# Side-chain swaps in a minibinder against a Roadblock/LAMTOR2 domain protein

The target was a Roadblock/LAMTOR2 domain-containing protein from Panagrolaimidae nematodes. Its site comprised mainly a helix, a neighbouring strand and their adjoining loops.

Target sequence: MGVGIHQALRRILHMNQDIHSILITDKDGVPVVTAGEAVRNIATLTSSYATALDQSSKLNLGTPKFWTFTYDAQQMVVFARPPFVVYIMAAPKANNGALCSLLDSHLKPILDECESIHRQVVGEVSV

Starting 64-residue binder: SNEIKYALKMKLPDGVVLTIEITDDTMRVRHKGHADTVSLEKEREDRKYTFEFPGGVSITIELN

The two are predicted to dock like this:
Amino acid sequence: MGVGIHQALRRILHMNQDIHSILITDKDGVPVVTAGEAVRNIATLTSSYATALDQSSKLNLGTPKFWTFTYDAQQMVVFARPPFVVYIMAAPKANNGALCSLLDSHLKPILDECESIHRQVVGEVSV
Amino acid sequence: SNEIKYALKMKLPDGVVLTIEITDDTMRVRHKGHADTVSLEKEREDRKYTFEFPGGVSITIELN
């Protein structure tokens, strides 16, 4: 049994004490994997962001790379890495640049694995 | 150019709601009756737009 995607996300949380949770969804906002603290109203969040992404692609502004929200006692970074969207919830003191760089430094192999599994499931269901 | 072409609504954890309104040359974000507006052409190089509100609420959107 190989290292699970969930275990890999847990490792990132252990290495980055300011990160409270990580959520990965597909393009429609359907959760693929989560790790860390539960976030209330997550379905509303992912649905509204999926709508925002769809609308922004029609604006000739390009595709948003990052959305960073700082509010109350929380910071949230959202990035699209097709076919997935990643949500990182962190403490307000967390370094935003470090959070944004997680995509290329630590999350890339996890997202590649998610994509590999997604292709296998789609192919097996079709057959 | 003052016409709103798109209005987007984002719902964040803990019930925070943001409205994003886009015209040909501006992006405006509203939070609890406060609004901040940026010119879309002014920040071409990095295409990074930051909006700040009372209570320490801020949003940054980076395009591309």
């Amino acid at each position: 049994m190989g290292v699970g995607i969930h275990q890999a996300l847990r490792r990132i949380l252990h290495m980055n004490q300011d990160i409270h949770s990580i959520l990965i969804t597909d393009k429609d906002g359907v959760p693929v994997v989560t790790a860390g603290e539960a976030v209330r109203n997550i379905a509303t969040l992912t649905s509204s962001y999926a709508t925002a992404l769809d609308q922004s692609s029609k604006l000739n502004l390009g595709t948003p790379k990052f959305w960073t929200f700082t509010y109350d006692a929380q910071q949230m970074v959202v990035f699209a890495r097709p076919p997935f969207v990643v949500y990182i919830m962190a403490a307000p003191k967390a370094n935003n640049g470090a959070l944004c760089s997680l995509l290329d430094s630590h999350l890339k192999p996890i997202l590649d694995e998610c994509e590999s599994i997604h292709r296998q499931v789609v192919g097996e269901v079709s057959v | 150019s003052n016409e709103i072409k798109y209005a987007l609504k984002m719902k964040l954890p803990d019930g925070v709601v943001l409205t994003i309104e886009i015209t040909d040359d501006t992006m405006r974000v509203r939070h609890k009756g406060h609004a901040d507006t940026v010119s879309l052409e002014k920040e071409r190089e990095d295409r990074k737009y930051t909006f700040e509100f009372p209570g320490g609420v801020s949003i940054t959107i980076e395009l591309n």

All structures and outcomes here came from model predictions, not experiments. Each mutant was made from, and compared with, the best design so far, called the baseline. All swaps were in the binder.

## K9P/M10L

K9P/M10L was examined first, and predicted binding was essentially unaffected. The start had no reliable placement on the target. In the mutant's first strand, Leu10 lay against target Ser48, Trp67 and Phe69, and Pro9 grazed target Ser48, but these contacts brought no clear advantage.

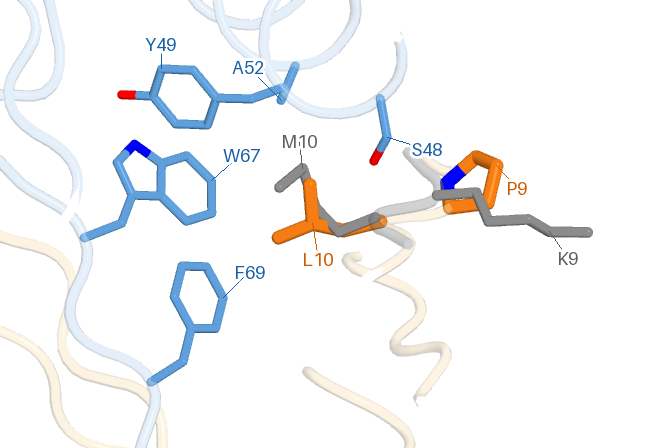
K9P/M10L, with old side chains gray, new ones orange and target residues, including Ser48, Trp67 and Phe69, blue. Here and below, any dashes link polar atoms that lie close in one sampled model; the description keeps to bonds found in a majority of the models.

## I22M

The prediction for I22M: probably a neutral change. With either side chain in the second strand, the binder's placement remained uncertain, so the start stayed the baseline.

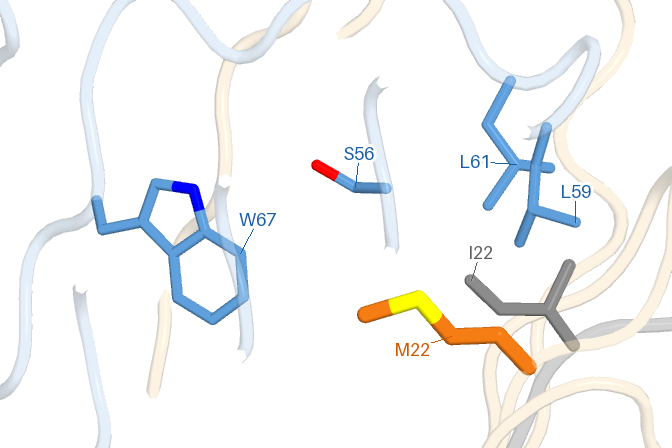
I22M with target Ser56, Leu59, Leu61 and Trp67.

## L63W

L63W greatly strengthened predicted binding. The binder now took a defined position, with Trp63, near its C-terminus, resting against target Ser56, Leu61 and Pro64. The broad indole ring probably anchored it at the loop following the target helix better than leucine could. This mutant became the baseline.

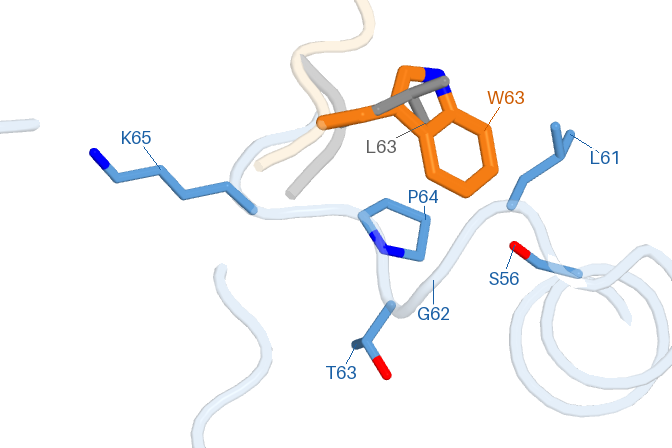
L63W with target Ser56, Leu61 and Pro64.

## P13Y/S58Q

When P13Y/S58Q was examined, modelled binding was greatly diminished. Binder Pro13 had nestled against target Val39, Leu45 and Met76, and binder Ser58 had paired backbones with target Thr70. The mutant could not be placed reliably. Tyrosine may have been too bulky for proline's niche, although neither swap was tested alone.

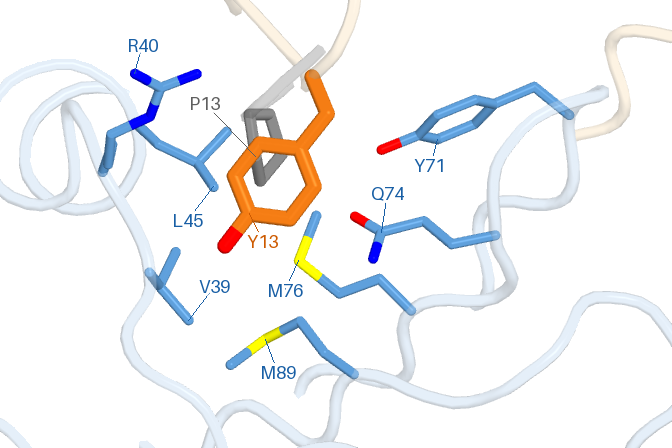
P13Y with target Val39, Leu45 and Met76.

## L8F/E43L

The prediction for L8F/E43L: probably a far better binder. Binder Leu8 had touched target Ala52, whereas Phe8 also reached Thr51 and Gln55 on that helix. In the binder helix, Leu43 met target Leu61, where glutamate had made no lasting contact, and binder Leu40 and Arg44 settled against the same loop. Greater nonpolar burial at either site may have helped. Both swaps were carried forward.

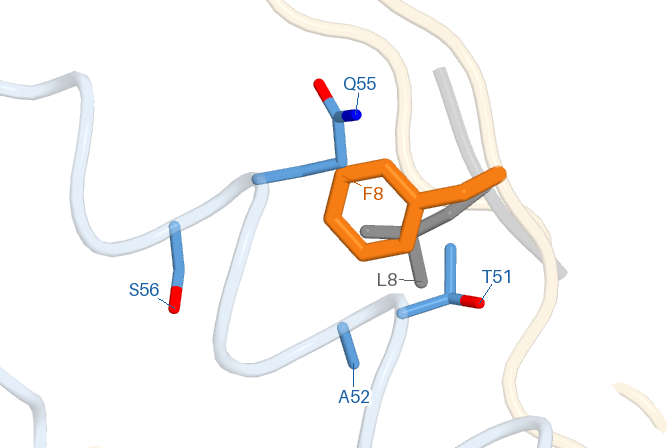
L8F with target Thr51, Ala52 and Gln55.

## M10A/L40I

M10A/L40I weakened predicted binding. Binder Met10 had spanned target Ser48, Tyr49 and Phe69, but alanine reached only the last. Binder Ile40 kept leucine's contact with target Leu59, so lost packing at position 10 seemed the likelier cause.

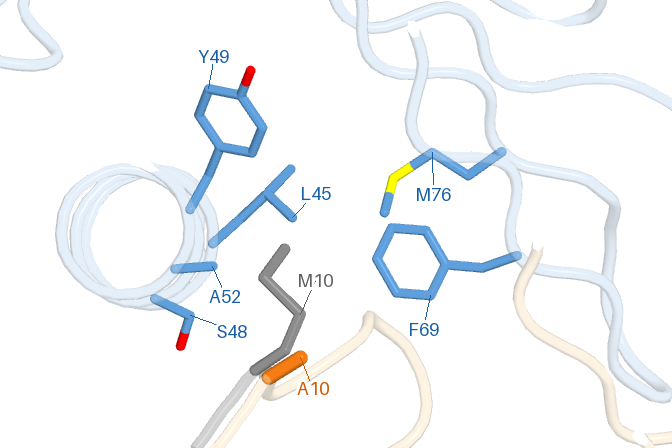
M10A with target Ser48, Tyr49 and Phe69.

## R47Y

R47Y was examined next, and computed binding was largely unaffected. Binder Arg47 had hydrogen-bonded to the backbone of target Leu61, and tyrosine leaned on that residue instead. The trade appeared even, and arginine was retained.

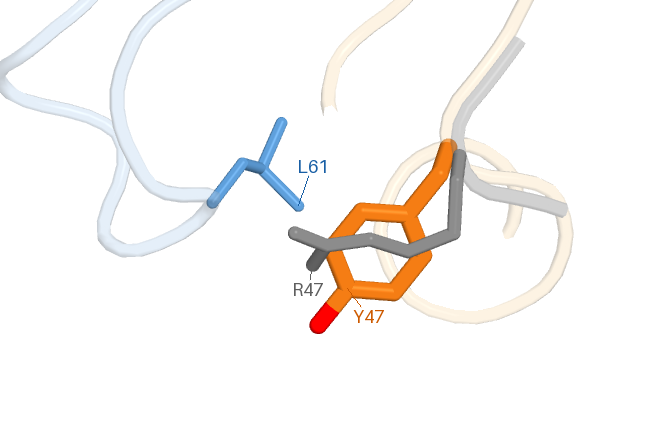
R47Y with target Leu61.

## K9F/I61W

The prediction for K9F/I61W: probably a worse binder. Binder position 9 still only brushed target Ser48. Binder Trp61 added target Phe69 to isoleucine's contact with target Trp67, but the first strand lost packing against target Tyr49 and Lys58. The larger ring may have displaced its neighbours.

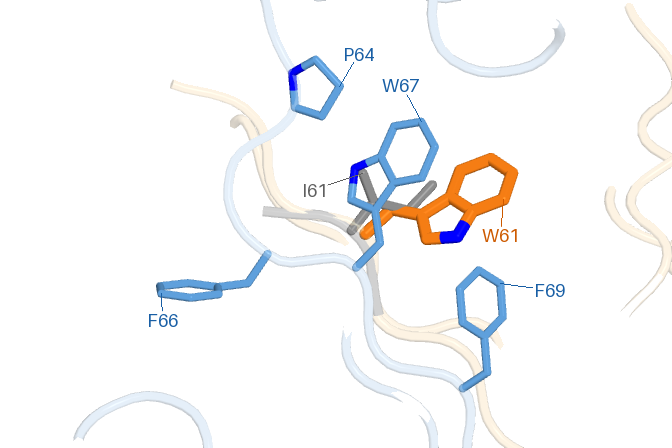
I61W with target Trp67 and Phe69.

## Y6Q/P13T

Y6Q/P13T left predicted binding about unchanged. Binder position 6 shifted from target Lys58 to Gln55. Binder Thr13 exchanged proline's nonpolar contacts with target Leu45 and Met76 for hydrogen bonds to target Tyr71 and Gln74, which perhaps compensated. Neither swap was kept.

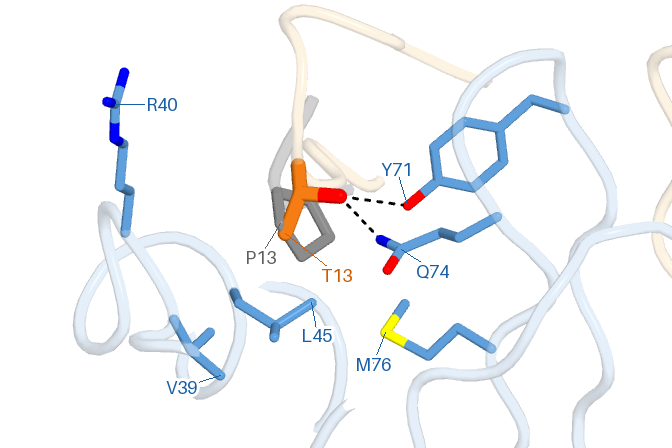
P13T with target Leu45, Tyr71, Gln74 and Met76.

## F8V/I59L

When F8V/I59L was examined, modelled binding was enhanced. Both positions kept their partners: target Thr51, Ala52 and Gln55 for binder Val8, and target Trp67 and Phe69 for binder Leu59. Elsewhere, the backbone of binder Ala7 gained a hydrogen bond to target Gln55, and binder Pro13 and Ile20 reached target Val39 and Trp67, respectively. The pair possibly let the sheet sit closer, and both entered the baseline.

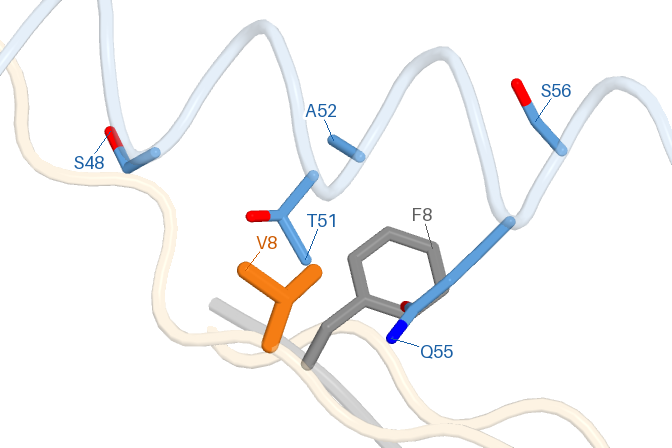
F8V with target Thr51, Ala52 and Gln55.

## Y6L/M27V

The prediction for Y6L/M27V: probably a poorer binder. Binder Leu6 still met target Gln55 and Lys58, and binder Val27 pressed on target Leu59, which methionine had only grazed. However, binder Ala7, Pro13 and Arg44 lost hydrogen bonds to the target, which may have outweighed the added packing.

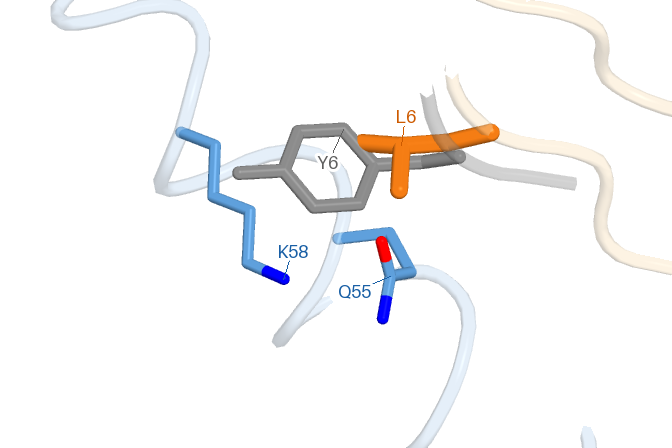
Y6L with target Gln55 and Lys58.

## G56I/I61W

G56I/I61W sharply weakened predicted binding. Binder Ile56, like glycine, only skimmed the target, while binder Trp61 kept target Trp67 but lost Pro64. Hydrogen bonds from binder Ala7 and Pro13 disappeared. Added bulk in the last strand plausibly disturbed the fit, and isoleucine may also have restricted a backbone that needed glycine's freedom.

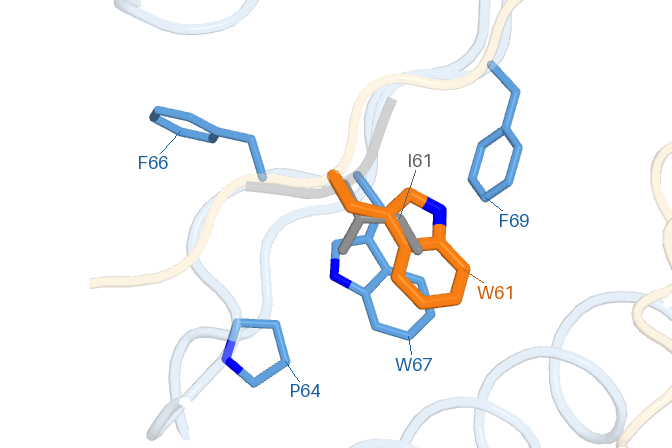
I61W with target Pro64, Trp67 and Phe69.

## R47S/N64A

With R47S/N64A, computed binding was diminished. Binder Ser47, probably too short, lost arginine's hydrogen bond to the backbone of target Leu61. Binder Ala64 engaged target Thr63 and Lys65 more closely than asparagine had, but the first strand lost contacts with target Gln55 and Lys58.

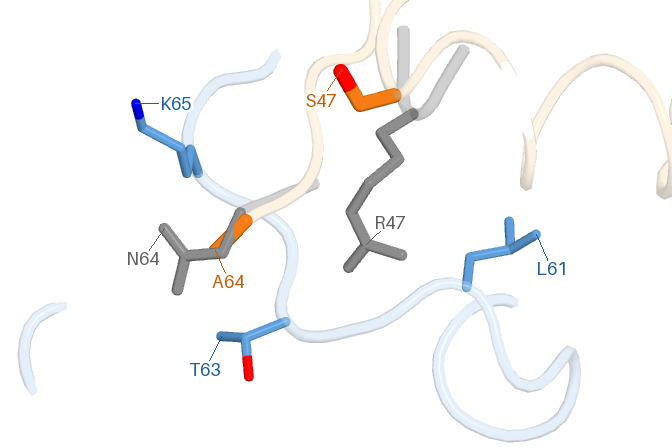
R47S/N64A with target Leu61, Thr63 and Lys65.

## V16L/L40F

The prediction for V16L/L40F: probably a worse binder. The larger side chains kept their respective partners, target Tyr71 and Leu59. Binder Asp14 gained a hydrogen bond to target Tyr71, but binder Ala7 and Pro13 lost theirs to target Gln55 and Asn41, suggesting that the extra volume shifted the binder.

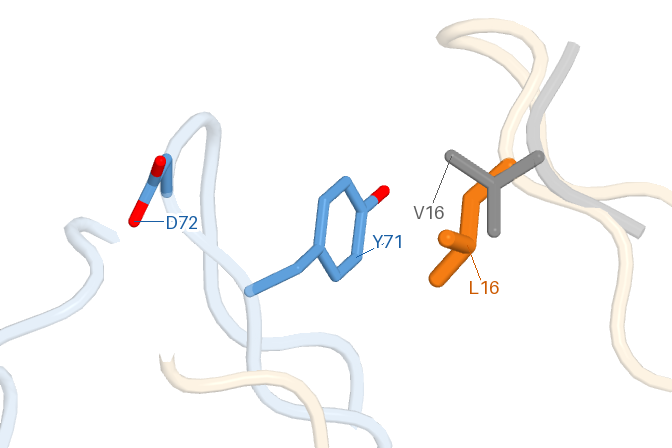
V16L with target Tyr71 and Asp72.

## L59V/E62K

L59V/E62K weakened modelled binding. Binder Val59 retained target Phe69 but no longer reached Trp67, and first-strand contacts with the target helix thinned. Binder Lys62 preserved backbone pairing with target Lys65 and Phe66. Lost packing was a plausible cause, as was positive charge near target Lys65.

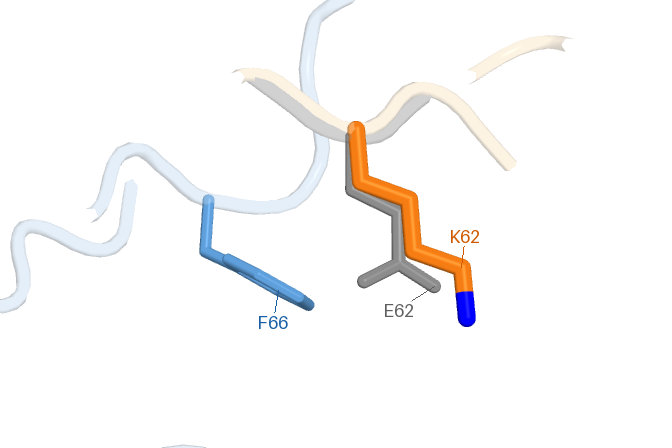
E62K with target Phe66.

## V16A

When V16A was examined, predicted binding was little affected. Alanine gave up valine's contact with target Tyr71, while binder Asp14 and Ser58 gained contacts with target Asp72 and Thr70, perhaps offsetting the loss. Valine stayed in the baseline.

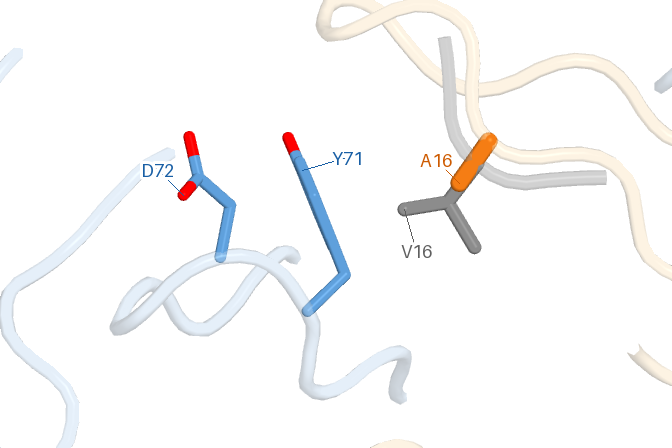
V16A with target Tyr71 and Asp72.

## A7S/E62Q

The prediction for A7S/E62Q: probably a neutral change. Binder Ser7 kept the hydrogen bond to target Gln55, and binder Gln62 stayed paired with target Lys65 and Phe66, despite losing packing against the latter. These bonds used the binder's backbone, which probably explained the tolerance. Neither swap was adopted.

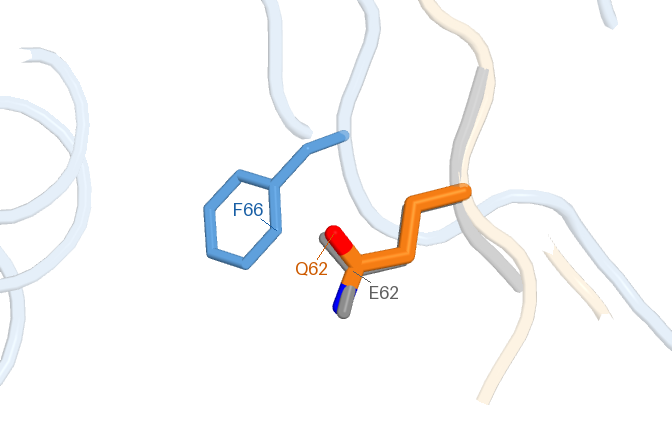
E62Q with target Phe66.

## A7Y/L43W

A7Y/L43W weakened predicted binding. Binder Trp43 made fuller contact with target Leu61 than leucine had, but binder Tyr7 lost the backbone hydrogen bond to target Gln55, and binder Trp63 lost its bond to target Gly62. Either new ring could have nudged the interface out of alignment.

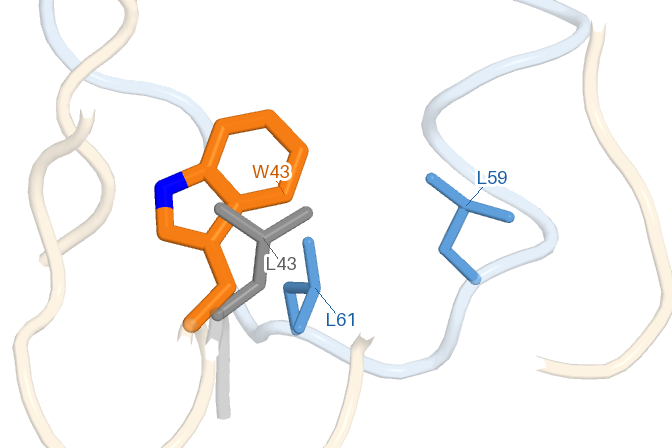
L43W with target Leu59 and Leu61.

## L8V/E43L/I59L/L63W

The best design overall was the baseline set by F8V/I59L. It differed from the start by L8V/E43L/I59L/L63W and was predicted to bind far better.

Final sequence: SNEIKYAVKMKLPDGVVLTIEITDDTMRVRHKGHADTVSLEKLREDRKYTFEFPGGVSLTIEWN

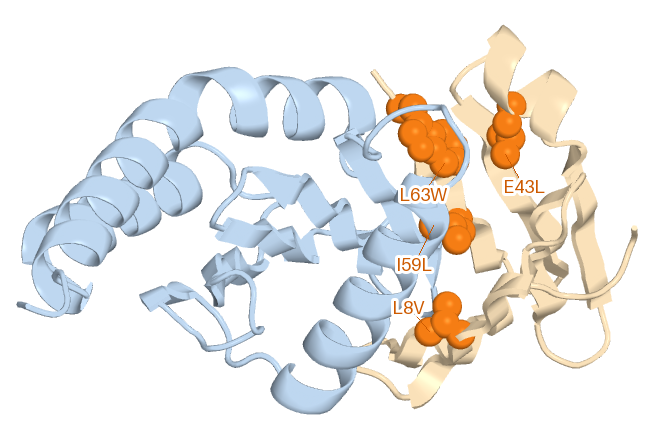
The final complex, with the target pale blue, the binder pale orange and side chains differing from the start as orange spheres.

## What the predictions favored

The predictions favored a well-fitted nonpolar face bordered by backbone hydrogen bonds. Tryptophan at binder position 63, against the target loop from Leu59 to Pro64, gave the only gain traced to a single swap. Binder Leu40, Arg44 and Arg47 also held that loop, the arginines by bonding to its backbone. Nearby, leucine at position 43 was favored as part of a pair.

Medium-sized nonpolar side chains suited the centre: binder Val8 on the target helix, Met10 bridging helix and strand, and binder Leu59 and Ile61 on target Trp67. Compact proline suited binder position 13, where threonine also appeared tolerable. Binder positions 58, 60 and 62 paired with the target strand through their backbones.

Swaps to avoid, all judged only in pairs, included large aromatics at binder positions 7, 13 and 61 and shorter side chains at 10, 47 and 59. Once the backbone bond from binder position 7 to target Gln55 had formed, every mutant that lost it fared worse. The predictions thus favored side chains that filled the interface while preserving its hydrogen bonds.